# Reading a nanobody interface with thymidylate kinase

The starting design is a 115-residue nanobody with no reliably predicted way of sitting on its target, a thymidylate kinase from Actinomycetota. Every structure and outcome here reflects how a computer model sees the interface, and none comes from a laboratory measurement.

Target sequence: MASRTHHPRVGGGGRRLAAGRTPCRSGRRRQGRELVTGRFIAVEGADGTGKSTQARLLAEHLDAVFTREPGGTPLGERIRDLVLDPDGDGPADRAEALLMAAARAQHVERVVAPALAAGRDVVSDRYVASSIAYQGHGRCLGADAVAEVNRFATVGLEPDLVVLVVLDVPLAADRLGGAGDRDRIERAGDDLQAVVVAAYREMATADPDRWVVVDGSGTIEEVAARVTAAVDARLDA

Starting nanobody: QLQLVESGGGLVQAGGSMRLSCAASRNIGRYLVGWHRQAPGKQRELVAKIYKDDTDYADSVKGRFTISRDNTKNTVYLQMNSLKVEDTAVYYCAALLLGLDDEYWGQGTQVTVSS

Predicted starting complex, target first:
Amino acid sequence: MASRTHHPRVGGGGRRLAAGRTPCRSGRRRQGRELVTGRFIAVEGADGTGKSTQARLLAEHLDAVFTREPGGTPLGERIRDLVLDPDGDGPADRAEALLMAAARAQHVERVVAPALAAGRDVVSDRYVASSIAYQGHGRCLGADAVAEVNRFATVGLEPDLVVLVVLDVPLAADRLGGAGDRDRIERAGDDLQAVVVAAYREMATADPDRWVVVDGSGTIEEVAARVTAAVDARLDA
Amino acid sequence: QLQLVESGGGLVQAGGSMRLSCAASRNIGRYLVGWHRQAPGKQRELVAKIYKDDTDYADSVKGRFTISRDNTKNTVYLQMNSLKVEDTAVYYCAALLLGLDDEYWGQGTQVTVSS
């Protein structure tokens, strides 16, 4: 029989005319409901600190989305491959910093922000602080310049907590007697890893409400217990 | 992806010398390469590391061990002199591309120093 509907105009009834286009707005959601938004935790540290293992264990403890940078998306993994450049010398320093920020922009938009909006906690193995430490300080590109590029790339998304995993090894700055020598360490010929460690500690000192420093020495289980305790204390406060 | 193969371990008398090799399956000139060791009942510890021309050593081996690399052979070496019984351990080679979390480990090679 007649199954024909006589309401052909689905969009004609309440459609706002799009004479202009919707303004470009990456911006603010309604923020009155923090219990709906998950918490974003970045795990940071110099290479060789066991950071990645601890990030995974922390994610399991929190029942959080575990992710990592660079990578975490199909585009990000392709960008990681470009930065690795196994047959060459790798990208130029500025190109490296921009490729990392591009991978991070994709990662935030496709993985991190959606998970947080759905009320899921996220633990990321590295985030913006890694770029500041390795590219800003380690490649001598400037911390402020790298931070600005990443602020654009992430739409200002910052972690609620940064867990810095450190090992108890002598730093070049400790042997040289202080903060003044840190500026000299950024010059050519300095140990990159020492520069990165000093940069992380400086960031943690500058923002102690958002950063917690955890001793990474000992067994995996001992370190995980310290990380868990530190994170639980901060998230419960 | 990147494979690391250690060789050169074995039995050596105290006071003797030994050279370990870590052969990589591809270019590791951009990697931080380290030798680590794990003695029975102990935690794994970094012994020596090399990044480009920069080297660093654990205090317990300074002056006795030398790390070096030959990028034409994709190989990193650990020359161990004046060996002590305390140097007995499984020695592991690790390669790490700093800041990119591209990390690889070898299977390890046993070094045994007899008195």
């Amino acid at each position: 029989m007649a199954s024909r509907t006589h309401h052909p105009r689905v969009g004609g009834g309440g459609r706002r005319l799009a004479a202009g286009r919707t303004p470009c707005r990456s911006g603010r959601r309604r923020q009155g409901r923090e219990l709906v938004t998950g918490r974003f935790i970045a795990v940071e540290g110099a290479d060789g600190t066991g950071k990645s293992t601890q990030a995974r264990l922390l994610a399991e403890h929190l029942d959080a989305v575990f992710t990592r940078e660079p990578g975490g998306t199909p585009l990000g993994e392709r960008i990681r491959d470009l930065v690795l450049d196994p047959d060459g010398d790798g990208p130029a320093d500025r190109a490296e910093a921009l490729l990392m920020a591009a991978a991070r922009a994709q990662h935030v938009e496709r993985v991190v922000a959606p998970a947080l909006a759905a009320g899921r906690d996220v633990v990321s193995d590295r985030y913006v602080a890694s770029s500041i430490a390795y590219q800003g300080h380690g490649r001598c590109l400037g911390a402020d310049a790298v931070a600005e590029v990443n602020r654009f790339a992430t739409v200002g998304l910052e972690p609620d907590l940064v867990v810095l995993v450190v090992l108890d090894v002598p730093l070049a700055a400790d042997r040289l007697g202080g903060a003044g020598d840190r500026d000299r360490i950024e010059r050519a010929g300095d140990d990159l890893q020492a520069v990165v460690v000093a940069a992380y500690r400086e960031m943690a000192t500058a923002d102690p409400d958002r950063w917690v420093v955890v001793d990474g020495s000992g067994t995996i289980e001992e370190v995980a217990a310290r990380v868990t305790a530190a994170v639980d204390a901060r998230l419960d406060a | 992806q990147l494979q690391l193969v250690e060789s050169g371990g074995g039995l050596v008398q105290a006071g003797g010398s030994m050279r370990l090799s870590c052969a990589a399956s591809r270019n590791i000139g951009r990697y931080l390469v380290g030798w680590h060791r794990q003695a029975p009942g102990k935690q794994r510890e970094l012994v020596a590391k090399i990044y480009k021309d920069d080297t660093d050593y654990a205090d317990s081996v300074k002056g006795r061990f030398t790390i070096s690399r030959d990028n034409t052979k994709n190989t990193v070496y650990l020359q161990m002199n004046s060996l002590k019984v305390e140097d007995t351990a499984v020695y592991y080679c690790a390669a790490l591309l700093l800041g990119l979390d591209d990390e690889y480990w070898g299977q390890g090679t046993q070094v045994t120093v007899s008195s």

Residues are numbered sequentially along each chain, without an antibody numbering scheme. Each variant is built on and compared with the best design so far, called the reference.

## CDR3 and the neighbouring loops

Binder Leu98 lies in CDR3 and has no assignable partners in the unsettled starting complex. What does L98M do?

Result: The calculation disfavors it, and the starting design remains the reference. The complex is still uncertain with methionine, so contacts cannot explain the decline.

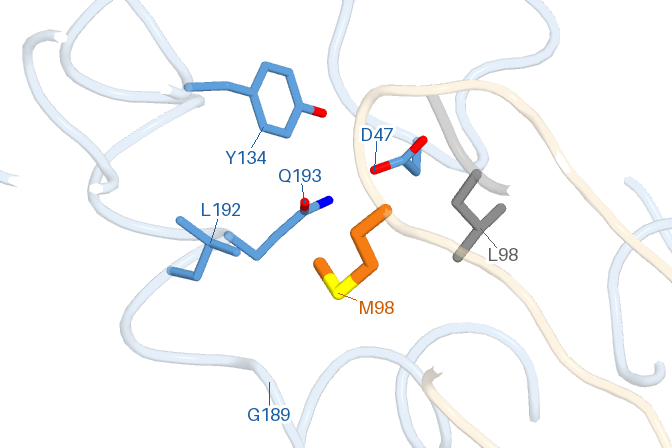
L98M near target Asp47, Tyr134, Leu192 and Gln193, with the old side chain gray, the new one orange and target residues blue. In every panel, a dashed line is a polar contact in that particular model; the text counts only contacts that most of the models share.

Binder Asp56 in CDR2 and Leu97 in CDR3 likewise lack defined partners. How do D56S and L97Y fare together?

Result: This variant is strongly favored and becomes the reference. The nanobody now has a defined position, with Tyr97 resting against target Val83 and Leu84 and hydrogen bonding to target Glu96. Ser56 only grazes target Glu186. The tyrosine looks the likelier contributor, although neither mutation is tested alone.

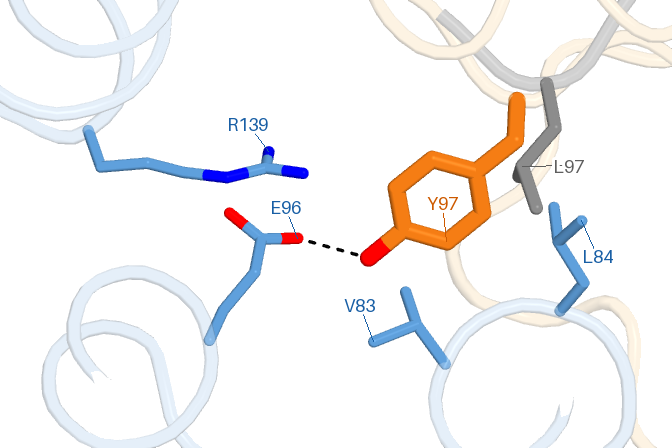
L97Y with target Val83, Leu84, Glu96 and Arg139.

In CDR1, binder Arg30 forms salt bridges with target Asp93 and Glu96 and hydrogen bonds to the Pro91 backbone, while lying near the target's positive Arg139. Binder Leu96 has no lasting contact. What follows from R30G with L96Y?

Result: The calculation sees little difference, so the reference stays. Neither new residue holds a contact, but the nanobody shifts and its Arg26 bonds to the backbone of target Leu84. That bond and relief from charge repulsion may offset the lost salt bridges.

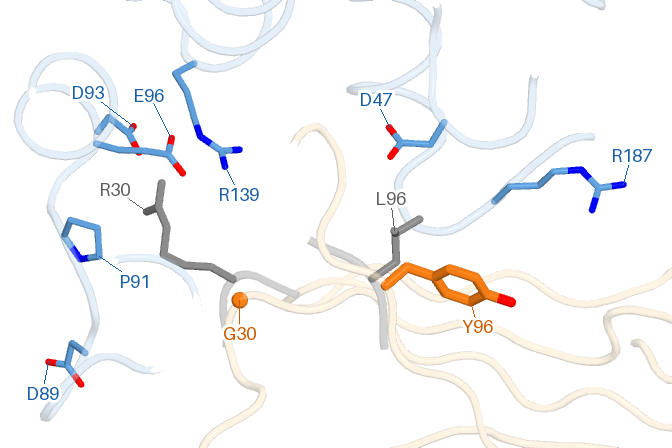
R30G and L96Y with target Asp47, Pro91, Asp93, Glu96 and Arg139.

Binder Tyr97 touches target Val83 and Leu84 and bonds to Glu96. What happens when Y97F removes its hydroxyl?

Result: The variant is about level with the reference, and tyrosine is kept. In a shifted complex, Phe97 still meets target Leu84, suggesting that the hydrogen bond is dispensable while the ring remains.

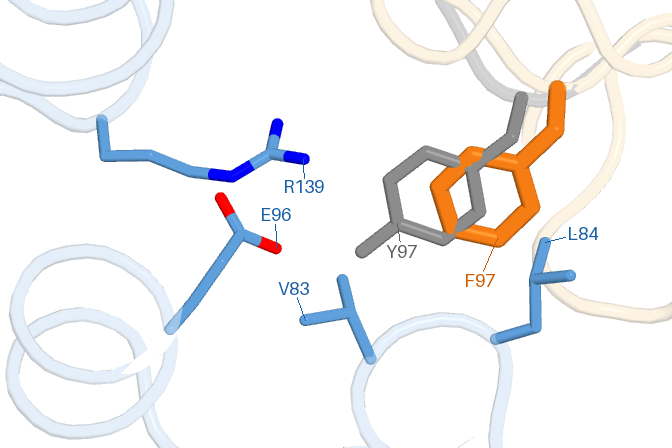
Y97F with target Val83, Leu84, Glu96 and Arg139.

Binder Leu32 in CDR1 touches target Ala188. Binder Leu100 nestles among target Pro70, Val83, Leu84 and Met100, its backbone bonded to Arg80. How is L32Y with L100D received?

Result: It is strongly disfavored and set aside, and the nanobody can no longer be placed reliably. Burying a carboxylate among nonpolar side chains is a likely cause, though the bulkier Tyr32 may contribute.

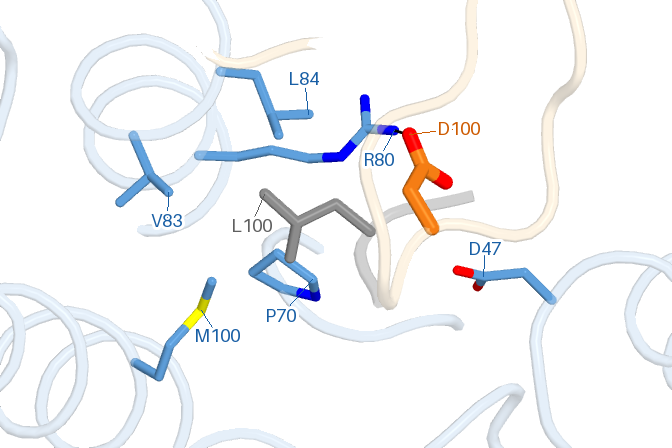
L100D with target Pro70, Arg80, Val83, Leu84 and Met100.

What if L100F alone replaces that leucine, amid the same target residues?

Result: The calculation favors it, and Phe100 joins the reference. It preserves leucine's contacts and also lies against target Arg80, so the larger ring probably fills the site better. As the nanobody shifts, its Arg26 reaches target Leu84 and its Lys62 forms a salt bridge with target Glu186.

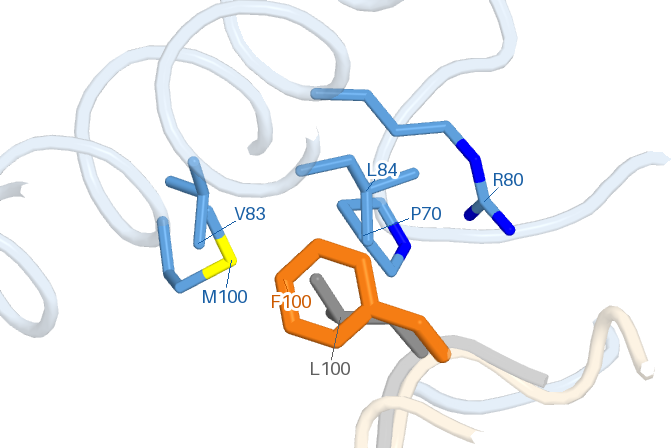
L100F with target Pro70, Arg80, Val83, Leu84 and Met100.

## CDR2, CDR1 and position 100

In CDR2, binder Thr55 and Ala58 just brush target Ala188 and Ile185, respectively. What is the effect of T55K with A58Y?

Result: The pair is roughly neutral and is not carried forward. Lys55 skims target Glu186 and Ala188, while Tyr58 finds no steady partner. Both positions seem peripheral.

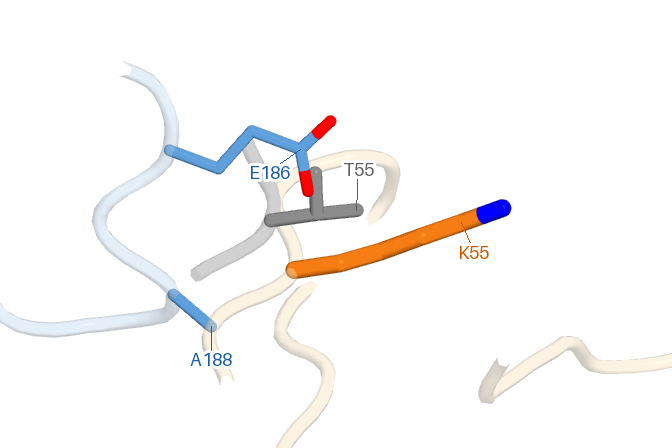
T55K with target Glu186 and Ala188.

Binder Tyr51 in CDR2 hydrogen bonds to target Arg139 and leans on Leu192, while binder Phe100 occupies the nonpolar site beside target Arg80. Where do Y51L and F100L lead?

Result: The variant is disfavored, leaving the reference unchanged. Leu51 still touches target Leu192 but loses the hydrogen bond, and Leu100 gives up the packing against Arg80. The latter undoes an earlier gain, so the separate cost of Y51L is unclear.

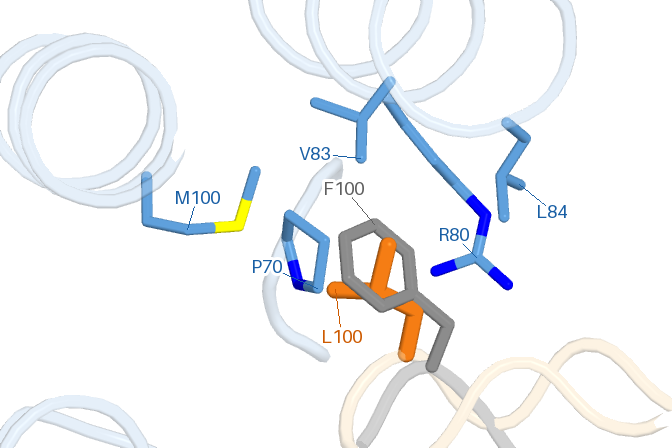
F100L with target Pro70, Arg80, Val83, Leu84 and Met100.

Binder Tyr31 in CDR1 lies against target Leu84 and bonds to its backbone, and binder Phe100 touches that same leucine within its nonpolar site. How does Y31D with F100I compare?

Result: The calculation strongly disfavors it, and both mutations are dropped. Asp31 has no steady contact, Ile100 loses packing against target Arg80 and Val83, and the salt bridge from binder Arg26 to target Asp85 disappears. Removing both rings probably loosens the fit around Leu84, but their shares cannot be separated.

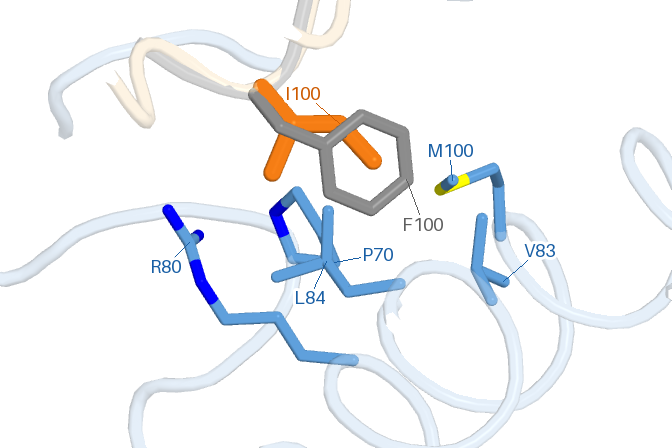
F100I with target Pro70, Arg80, Val83, Leu84 and Met100.

Binder Asn27 hydrogen bonds to the backbone of target Gly88, while binder Leu32 now has no lasting partner. What do N27H and L32V do to CDR1?

Result: They are disfavored, and the reference holds. His27 lies against target Gly88 and Asp89 without the hydrogen bond, and Val32 meets target Ala188. The nanobody shifts and its Arg26 leaves target Leu84, so the new packing apparently fails to repay the losses.

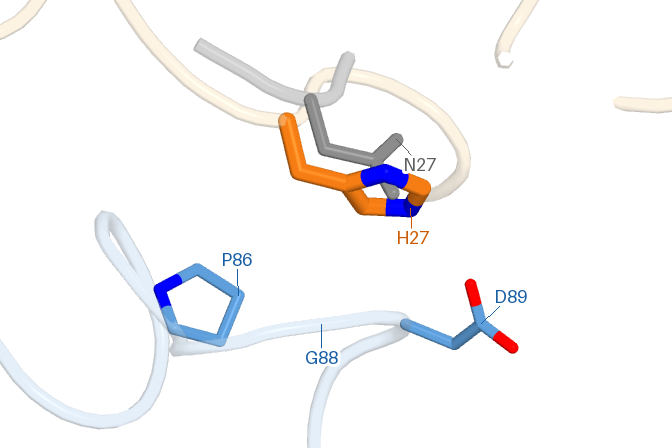
N27H with target Pro86, Gly88 and Asp89.

## The surface formed by CDR3 and CDR2

Binder Leu98 now contacts target Asp47, Leu192 and Gln193, and binder Asp102 forms salt bridges with target Arg68 and Arg80. What comes of L98F with D102T?

Result: The calculation favors this pair, and both enter the reference. Phe98 sits against target Tyr134, Leu192 and Gln193, and Thr102 hydrogen bonds to target Arg80. Binder Arg30 also settles against target Gly90 and Pro91. Improved packing may outweigh the lost salt bridges, though neither mutation can take sole credit.

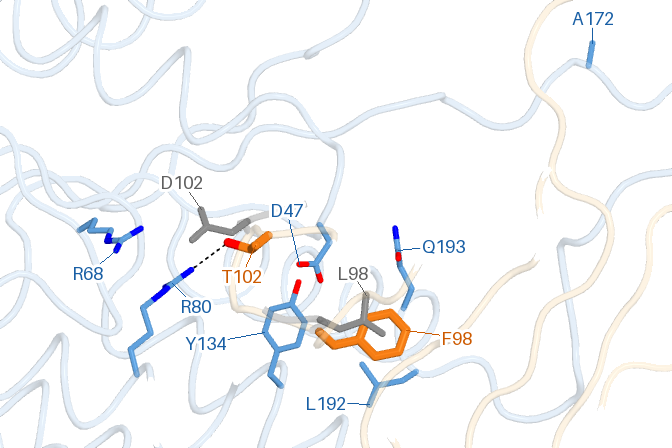
L98F and D102T with target Asp47, Arg68, Arg80, Tyr134, Leu192 and Gln193.

Binder Tyr51 still engages target Arg139 and Leu192, and binder Leu96 now rests on target Asp47. How do Y51D and L96D fare?

Result: This variant is disfavored and discarded. Asp51 scarcely reaches target Leu192 and makes no salt bridge to Arg139, while Asp96 brings a negative charge close to target Asp47. Shorter reach and repulsion are both plausible causes.

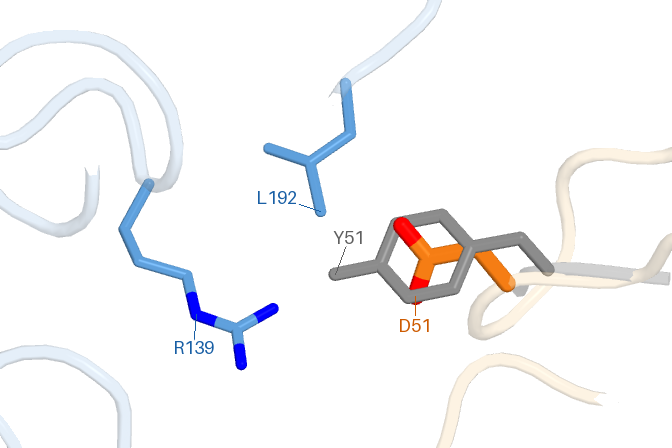
Y51D with target Arg139 and Leu192.

Binder Tyr97 lies against target Val83, Leu84 and Glu96, bonding to the last. What happens when Y97V accompanies the same Y51D mutation?

Result: The combination is strongly disfavored, so both tyrosines stay. Asp51 loses steady contact, Val97 retains only target Leu84, and binder Arg30 lets go of target Gly90 and Pro91. Since phenylalanine is tolerated at 97, losing the ring may matter, but Y51D clouds that inference.

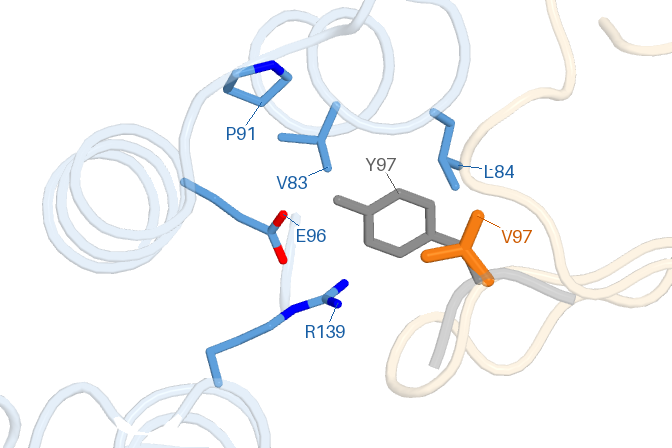
Y97V with target Val83, Leu84, Pro91, Glu96 and Arg139.

Binder Ser56 rests against target Arg187 and Ala188, while its neighbour Tyr57 has no steady partner. What does S56R with Y57F change?

Result: The calculation has no clear preference, and the reference is retained. Arg56 only brushes target Arg187 and Phe57 remains unengaged, suggesting a tolerant edge of the interface.

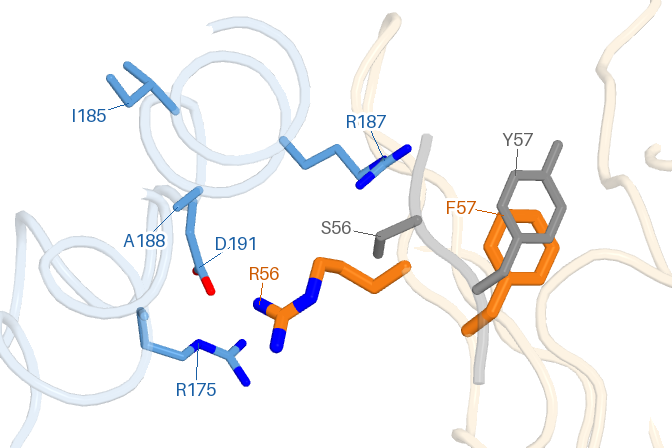
S56R and Y57F with target Arg175, Ile185, Arg187, Ala188 and Asp191.

Binder Phe98 touches target Tyr134, Leu192 and Gln193. How does F98P compare?

Result: It is neither favored nor disfavored, and phenylalanine stays. Pro98 keeps contact with target Tyr134 and Leu192, and binder Asp101 gains a backbone hydrogen bond to target Asp47. A compact nonpolar residue appears able to replace the aromatic ring here.

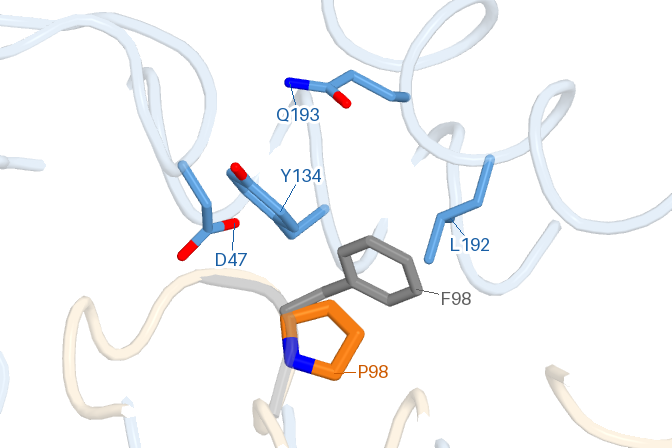
F98P with target Asp47, Tyr134, Leu192 and Gln193.

## The whole interface

The best design carries D56S, L97Y, L98F, L100F and D102T. It is strongly favored over the start and has a confidently predicted interface.

Final nanobody: QLQLVESGGGLVQAGGSMRLSCAASRNIGRYLVGWHRQAPGKQRELVAKIYKDDTSYADSVKGRFTISRDNTKNTVYLQMNSLKVEDTAVYYCAALYFGFDTEYWGQGTQVTVSS

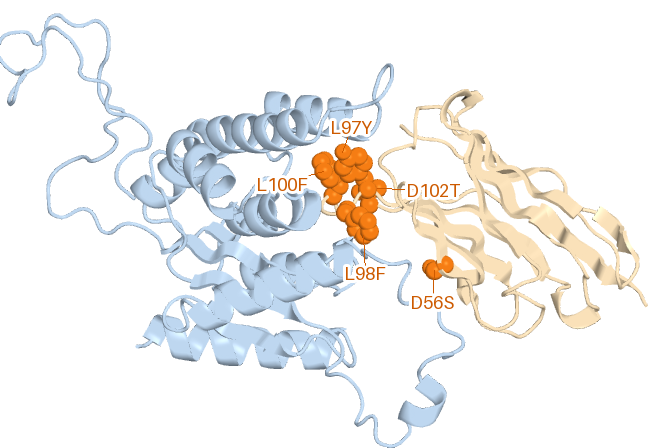
The final complex, with the target pale blue, the binder pale orange and side chains that differ from the start as orange spheres.

The predictions favor a binder whose CDR3 covers the nonpolar patch at target Pro70, Val83, Leu84 and Met100. The clearest preference is phenylalanine over leucine at binder position 100. Position 97 suits either tyrosine or phenylalanine, while position 98 accepts phenylalanine or proline against target Tyr134 and Leu192. Polar contacts border this core, with binder Asp101 pairing with target Lys51 and Arg126, and binder Thr102 bonding to target Arg80.

In the other loops, the calculations favor keeping binder Tyr31, Tyr51 and Asn27, which reach target Leu84, Arg139 and Gly88, respectively, although that evidence comes from paired mutations. Binder positions 55 to 58 appear more permissive. Subject to the same caution about pairs, the changes to avoid are smaller branched residues at 97 and 100, and aspartate at 31, 51, 96 or 100, where it sacrifices packing or faces a like charge.